# Fitting a minibinder to a HicB antitoxin, swap by swap

The surface this binder covers runs from a patch of helix and loop, rich in leucine and glycine, across strands where an exposed tyrosine sits among charged side chains. It belongs to a type II toxin-antitoxin system HicB family antitoxin from Clostridium, of which the sequence below may be a single domain.

Target sequence: MNVKLKIPVIIYKEGDTFTAEYVGLKNIEYGYSTLEELKKDFIKGIESGIEGLVEHNLSIPDTETIIKELRGELELQSFEMIQSIEFIEYTITA

Starting minibinder, 63 residues: MPSKEEQIENVLSFREFVEKKNGKKIEKAIKRGNSPEEIAKLAEKLARKKKELVDRYLKPVLQ

The predicted pose of the binder on its target:
Amino acid sequence: MNVKLKIPVIIYKEGDTFTAEYVGLKNIEYGYSTLEELKKDFIKGIESGIEGLVEHNLSIPDTETIIKELRGELELQSFEMIQSIEFIEYTITA
Amino acid sequence: MPSKEEQIENVLSFREFVEKKNGKKIEKAIKRGNSPEEIAKLAEKLARKKKELVDRYLKPVLQ
């Protein structure tokens, strides 16, 4: 059984470094020198966020929860640092 | 379905797991040569996200 998710990834630039925040998974991957390096890590970043939930028998957030958290994050963040928001499709194989 | 006690145990085990991963991320930032200010901001963000994750799963069980 496959579960498909769309994970919003907020990409921040602070000085010369890029950071990825994986919304819904509350995983942050910090310290990329380039946007290209960050984008190459999208799947690994999502897997890192999901790994703990699955291994500890916690539920994966549904789309409604993820969108609610995205909205909340955007209301709290300084838009000056946000470079982009990417929606990454990920399939969980059960 | 897991019992309330099992759910609490799962969340506490998960919290420990996240703490270990956060420590590794901070170590990686130090090795990359990030400034102390950048590392402090990262640690604050990681701690806040950890608390939010734990609250997401723990608060409903305790109510």

The binder meets this surface with two helices. F14 and F17 on the first and Y57 on the second cover the target patch around G52, L53, H56 and L58. The second helix also brings several charges up to target K26 and nearby glutamates, and rests L42 against target Y30.

The structures and binding outcomes here are all predictions, with no experimental measurements behind them. Each round makes its swaps on the baseline, the best design so far.

## 1. Y57→L

Does the binder hold the target better with Y57→L? No, it is predicted to bind far worse.

Binder Y57, on the second helix, lies against target L53, L58 and S59 and hydrogen bonds to the S59 backbone. With leucine, no reliable bound arrangement emerges. Leucine is hydrophobic too, so the missing ingredient is probably the ring's reach, its hydroxyl or both.

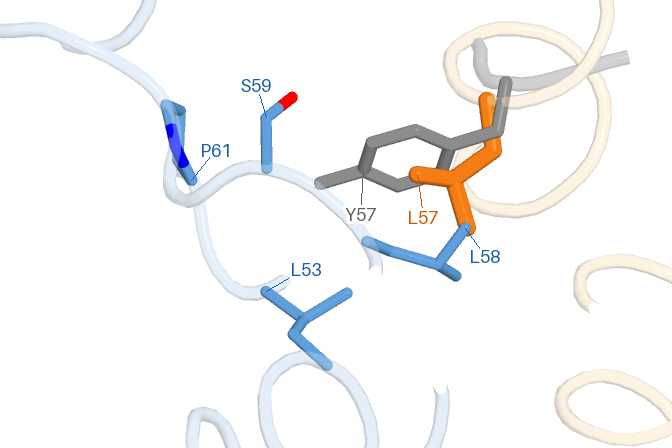
Y57→L laid onto the earlier pose, with the old side chain gray, the new one orange, and target L53, L58, S59 and P61 blue. Only one of the repeated predictions is pictured each time, with dashes for its possible hydrogen bonds; the text follows the consensus of the predictions, so the two can differ.

## 2. L46→Q

Is L46→Q expected to strengthen, weaken or preserve binding? It weakens it greatly, by this estimate.

L46, on the binder's second helix, only grazes target I28, yet the glutamine variant cannot be placed with confidence. So light a contact hardly explains the loss. The leucine may also help hold the binder's own helices together.

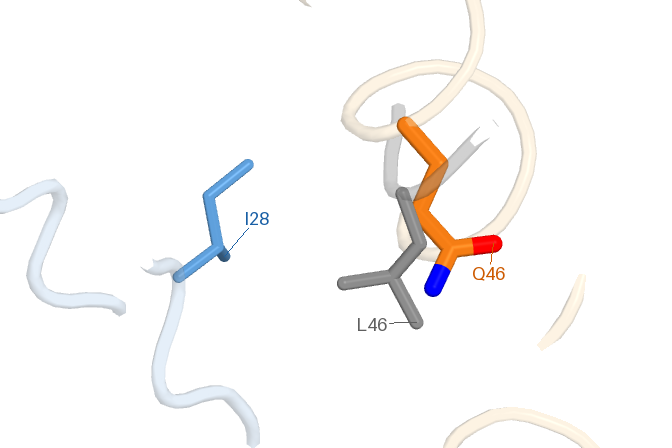
L46→Q beside target I28, overlaid on the earlier pose.

## 3. F14→Q

Does F14→Q loosen or tighten the modelled association? It loosens it sharply.

From the first helix, binder F14 touches target G52, L53, H56 and L58. Glutamine leaves the binder without a convincing fit, probably because a flexible, polar side chain covers this largely nonpolar patch poorly.

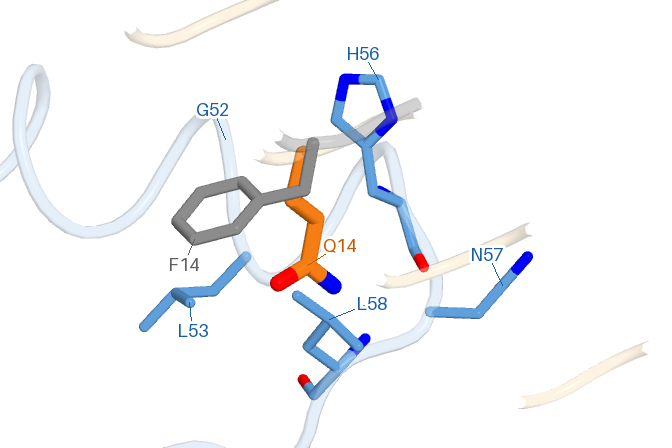
F14→Q on the earlier pose, with target G52, L53, H56, N57 and L58.

## 4. K49→N

Is the K49→N variant a stronger or weaker binder than the baseline? Stronger, the prediction says.

Binder K49, on the second helix, forms salt bridges with target E21 and E73 and touches I28, but it also presses against the positively charged target K26. Asparagine gives up the bridges, stays against K26 and hydrogen bonds to its backbone. Trading repulsion for a hydrogen bond may outweigh the lost pairings.

Elsewhere, binder A29 and N34 settle onto target Y30, binder R32 loses its bond to that residue's backbone, and binder K41 replaces K45 as the partner of target E14. K49→N joins the baseline.

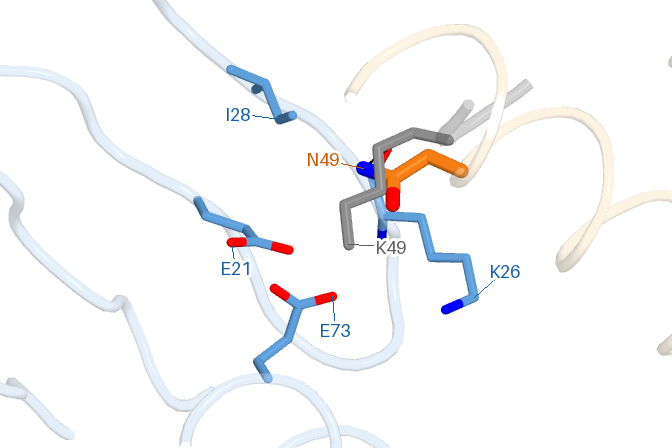
K49→N among target E21, K26, I28 and E73.

## 5. F14→H/K21→L

True or false: F14→H/K21→L would outperform the baseline. False, its predicted binding falls far short.

Both sites are on the binder's first helix. Histidine puts a smaller, more polar ring where F14 covers the patch around target L53, and leucine cannot make K21's hydrogen bonds to target S48. No dependable complex results, and either swap could be responsible.

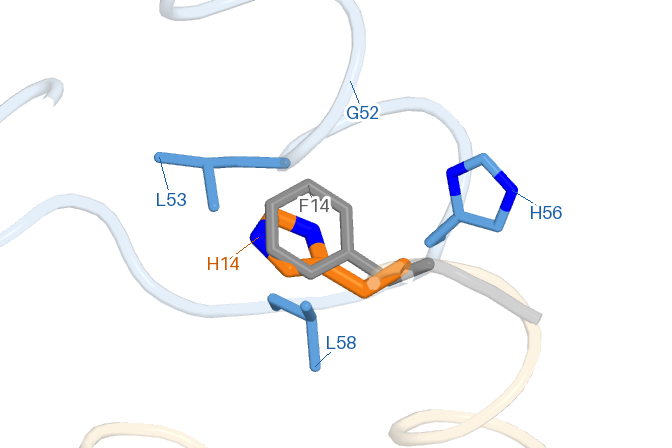
F14→H superimposed on the earlier pose, near target G52, L53, H56 and L58.

## 6. L42→A

Does the binder do better with L42→A? No, computed binding is much worse.

Binder L42 leans on target Y30 from the second helix. With alanine, the binder shifts and this position merely brushes target T19 and M81. New contacts form, including binder F14 with target K26, but binder N10, A29 and R32 lose their packing on target H56, Y30 and G31, respectively. Leucine's bulk seems to help seat the binder.

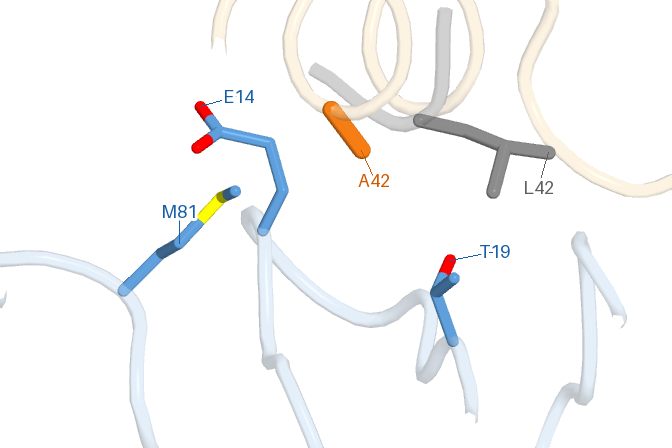
L42→A with target E14, T19 and M81, the old binder laid onto the new pose.

## 7. K28→R

What is the best estimate for K28→R: stronger, weaker or unchanged binding? Weaker, as modelled.

Neither side chain keeps a lasting contact with the target from this first-helix position. Binder E52 stops packing against target K26, and binder R56 is no longer close to that lysine, but these distant changes offer no clear explanation.

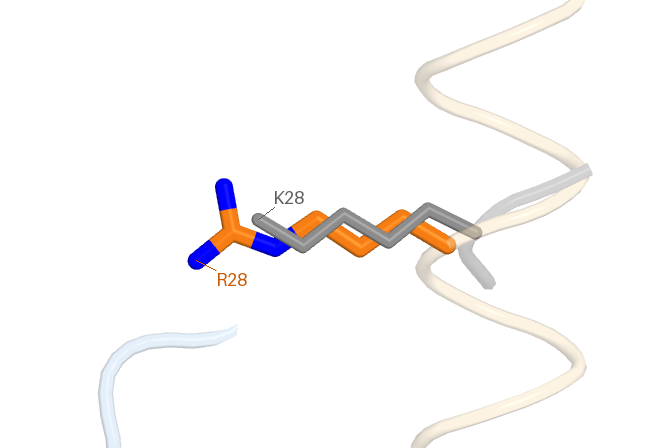
K28→R, with no target residue near enough to draw.

## 8. P60→K

Does P60→K weaken or strengthen the association? It weakens it severely in the prediction.

Binder P60, late in the second helix, has no stable target contact, yet the lysine variant finds no well-defined placement. Contacts do not account for this. Perhaps proline's rigid backbone shapes the helix end near binder Y57.

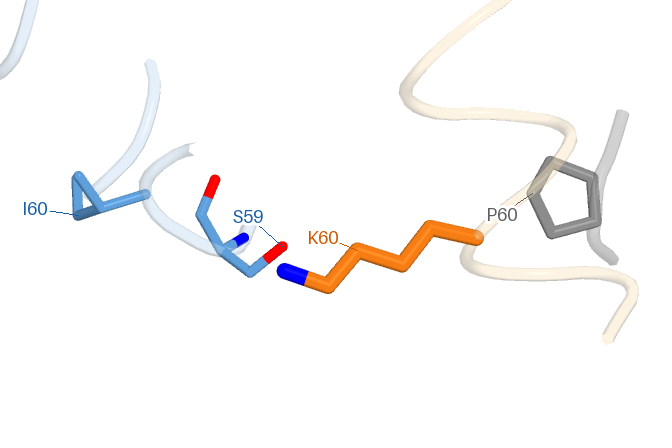
P60→K set onto the earlier pose, beside target S59 and I60.

## 9. R32→W

Is R32→W expected to make a stronger or weaker binder? A much weaker one.

R32, on the binder's first helix, rests on target G31. With tryptophan, the bound arrangement becomes uncertain. A broad, rigid ring may be unable to lie along the target strand as a flexible arginine does.

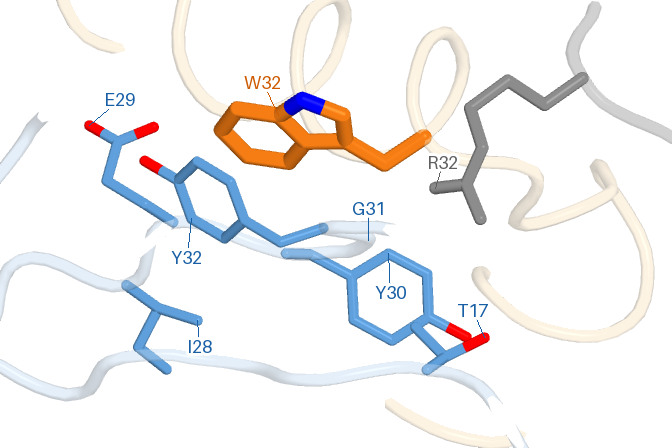
R32→W overlaid on the earlier pose, with target T17 and I28 through Y32.

## 10. F17→I/K41→Q

True or false: F17→I/K41→Q would beat the baseline. False, it is predicted to trail by a wide margin.

Binder F17 covers target G52 and H56 from the first helix, while binder K41 pairs with target E14 from the second. Removing both ring and charge leaves no trustworthy pose, though their separate costs cannot be told apart.

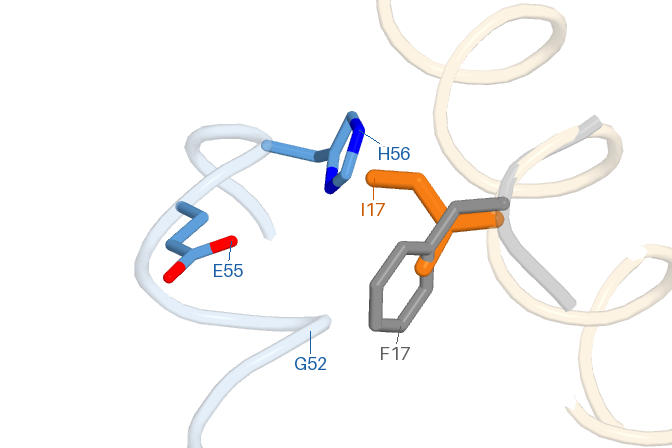
F17→I on the earlier pose, facing target G52, E55 and H56.

## 11. E38→Q

Does E38→Q improve binding? Yes, it is predicted to.

At binder position 38, on the second helix, glutamate and glutamine both just skim target Y30. Binder R32 regains its hydrogen bond to the Y30 backbone, binder K45 reaches target S78, and binder N34 leaves Y30. The direct contact explains little, but dropping a negative charge near target E14 may help. The baseline now carries E38→Q/K49→N.

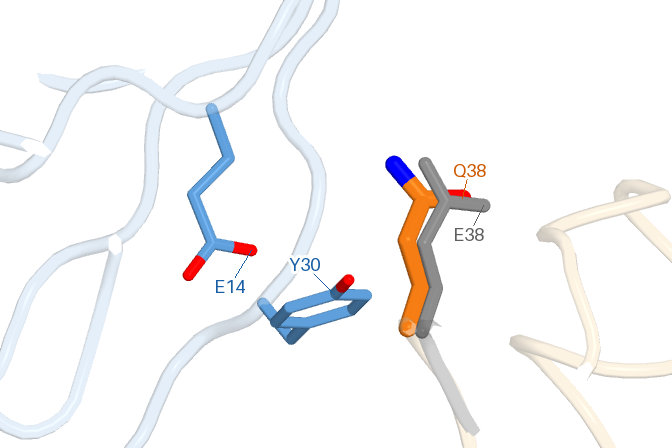
E38→Q next to target E14 and Y30.

## 12. F17→S/G23→A

Should F17→S/G23→A strengthen, weaken or preserve binding? It weakens it, by this estimate.

Both swaps lie in the binder's first helix. Where F17 covers target G52 and H56, serine scarcely reaches H56, and position 23 has no steady contact before or after. Binder F14 also loses target G52, and binder K21 its bonds to target S48. New contacts with target Y12, Y30 and P61 apparently fail to compensate.

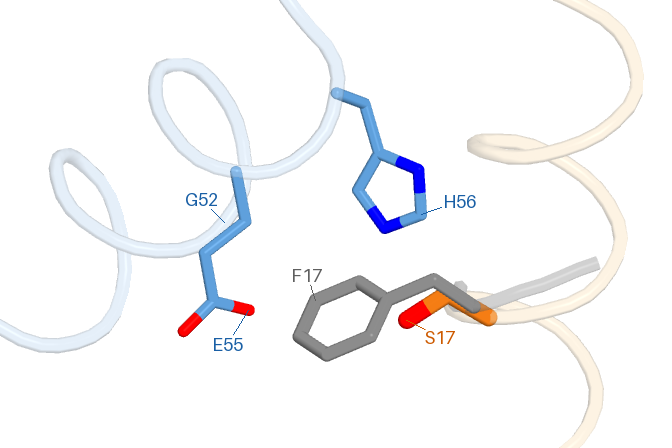
F17→S in the double variant, with target G52, E55 and H56.

## 13. F17→S

Does F17→S alone weaken or strengthen the computed association? It weakens it.

Serine again makes only glancing contact with target H56, and binder K21 again lets go of target S48, although new hydrogen bonds form to target S33 and E14. The serine is thus enough to cause a loss without G23→A. The ring probably both covers the target helix and steadies nearby contacts.

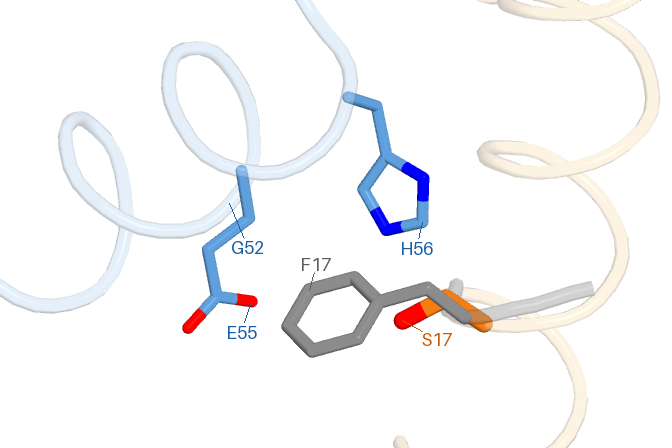
F17→S alone, with target G52, E55 and H56.

## 14. L42→A

With E38→Q in place, is the L42→A variant stronger or weaker than the baseline? Weaker, according to the prediction.

This time alanine stays against target Y30, and the penalty is milder than in round 6. Still, binder N10 slides from target H56 to N57 and L58, binder F17 loses target G52, and binder K21 loses the target S48 backbone. Both tests suggest that leucine here helps align distant contacts.

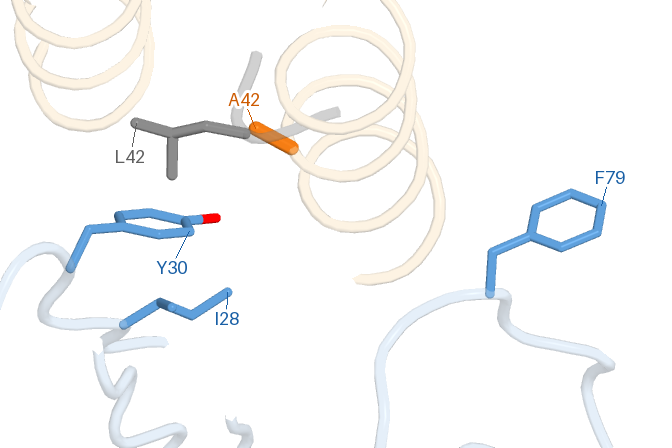
L42→A among target I28, Y30 and F79.

## 15. E52→N

True or false: E52→N would bind better than the baseline. False, it is expected to bind worse.

Binder E52, on the second helix, lies against target K26 and forms a salt bridge with it, despite the like charges of target E69 and E73 nearby. Asparagine touches E69 instead, and hydrogen bonds to the target S48 and Y30 backbones disappear elsewhere. The bridge seems worth the repulsion that comes with it.

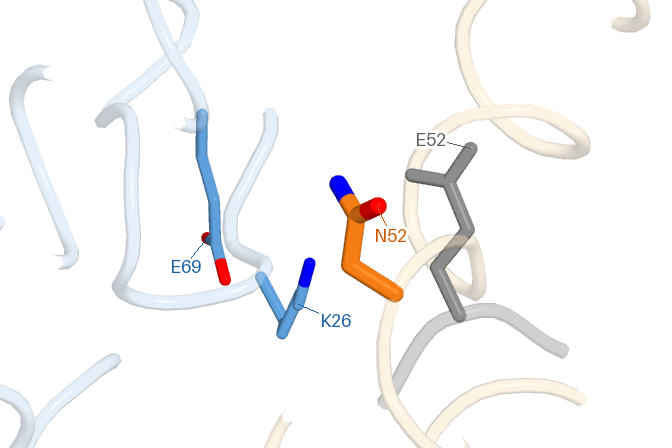
E52→N with target K26 and E69.

## 16. F17→S/L42→A

Does the binder fare better with F17→S/L42→A? No, modelled binding is far worse.

Binder S17 hardly meets target H56, and A42 has none of leucine's hold on target Y30. The binder shifts, breaking hydrogen bonds to target N27 and the S48 backbone. Each swap alone costs this baseline less, which suggests that one support partly covers for the other.

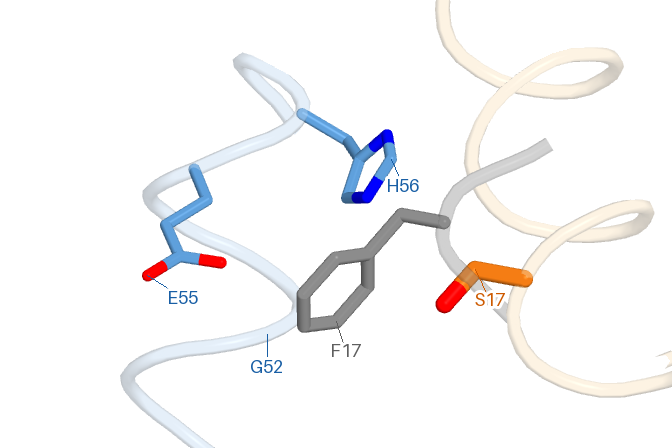
F17→S in the variant that also carries L42→A, near target G52, E55 and H56.

## 17. S13→T/K41→R

Is S13→T/K41→R likely to strengthen, weaken or preserve binding? It strengthens it, as computed.

On the binder's first helix, threonine packs against target H56 where serine made a hydrogen bond. On the second, K41 by now only grazes target E14 and F79, whereas arginine forms a salt bridge with E14 and rests on F79, plausibly thanks to its longer reach and flat, charged tip.

Binder R32 and N34 gain hydrogen bonds to target T17, while those to the target S48 and Y30 backbones are lost. Neither swap is tested alone, so the gain belongs to the pair, and both are kept.

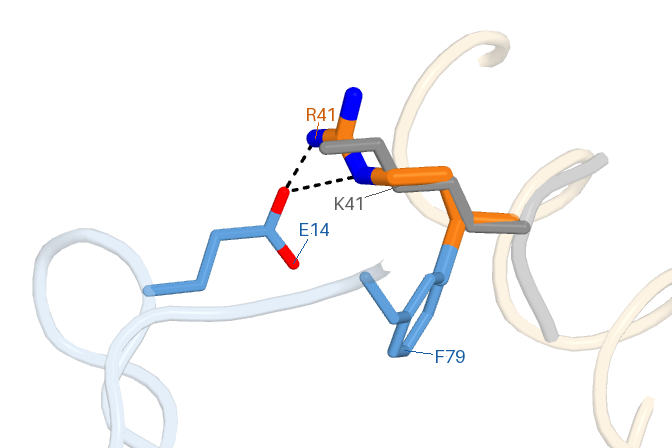
K41→R beside target E14 and F79.

## What this target wants

The best design carries S13→T/E38→Q/K41→R/K49→N. Its interface is confidently modelled, and it is predicted to bind far better than the start.

Final sequence: MPSKEEQIENVLTFREFVEKKNGKKIEKAIKRGNSPEQIARLAEKLARNKKELVDRYLKPVLQ

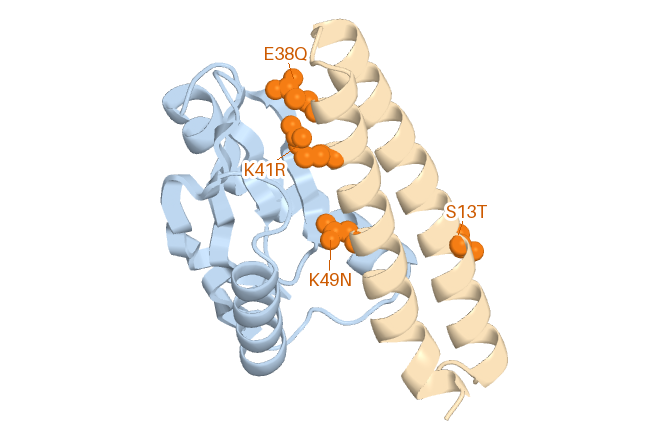
The final complex, with the target pale blue, the binder pale orange and the side chains that differ from the start as orange spheres.

The predictions favor aromatic rings at binder positions 14, 17 and 57 over the target patch of G52, L53, H56 and L58, and leucines at 42 and 46 against target Y30 and I28. Beside target K26, they prefer a neutral hydrogen-bonding asparagine at binder 49 and an acidic glutamate at 52. In the final design, binder K45 supplies the salt bridges to target E21 and E73.

Along the target strands, they favor a flexible arginine at binder 32 and an uncharged glutamine at 38. Arginine at binder 41, facing target E14, is favored together with threonine at 13, facing target H56.

The predictions argue against shrinking the hydrophobic anchors or making them polar, putting tryptophan at binder 32, or crowding target K26 with a lysine at 49. They also favor keeping binder K28 and P60, since even a residue without a steady target contact can be costly to change.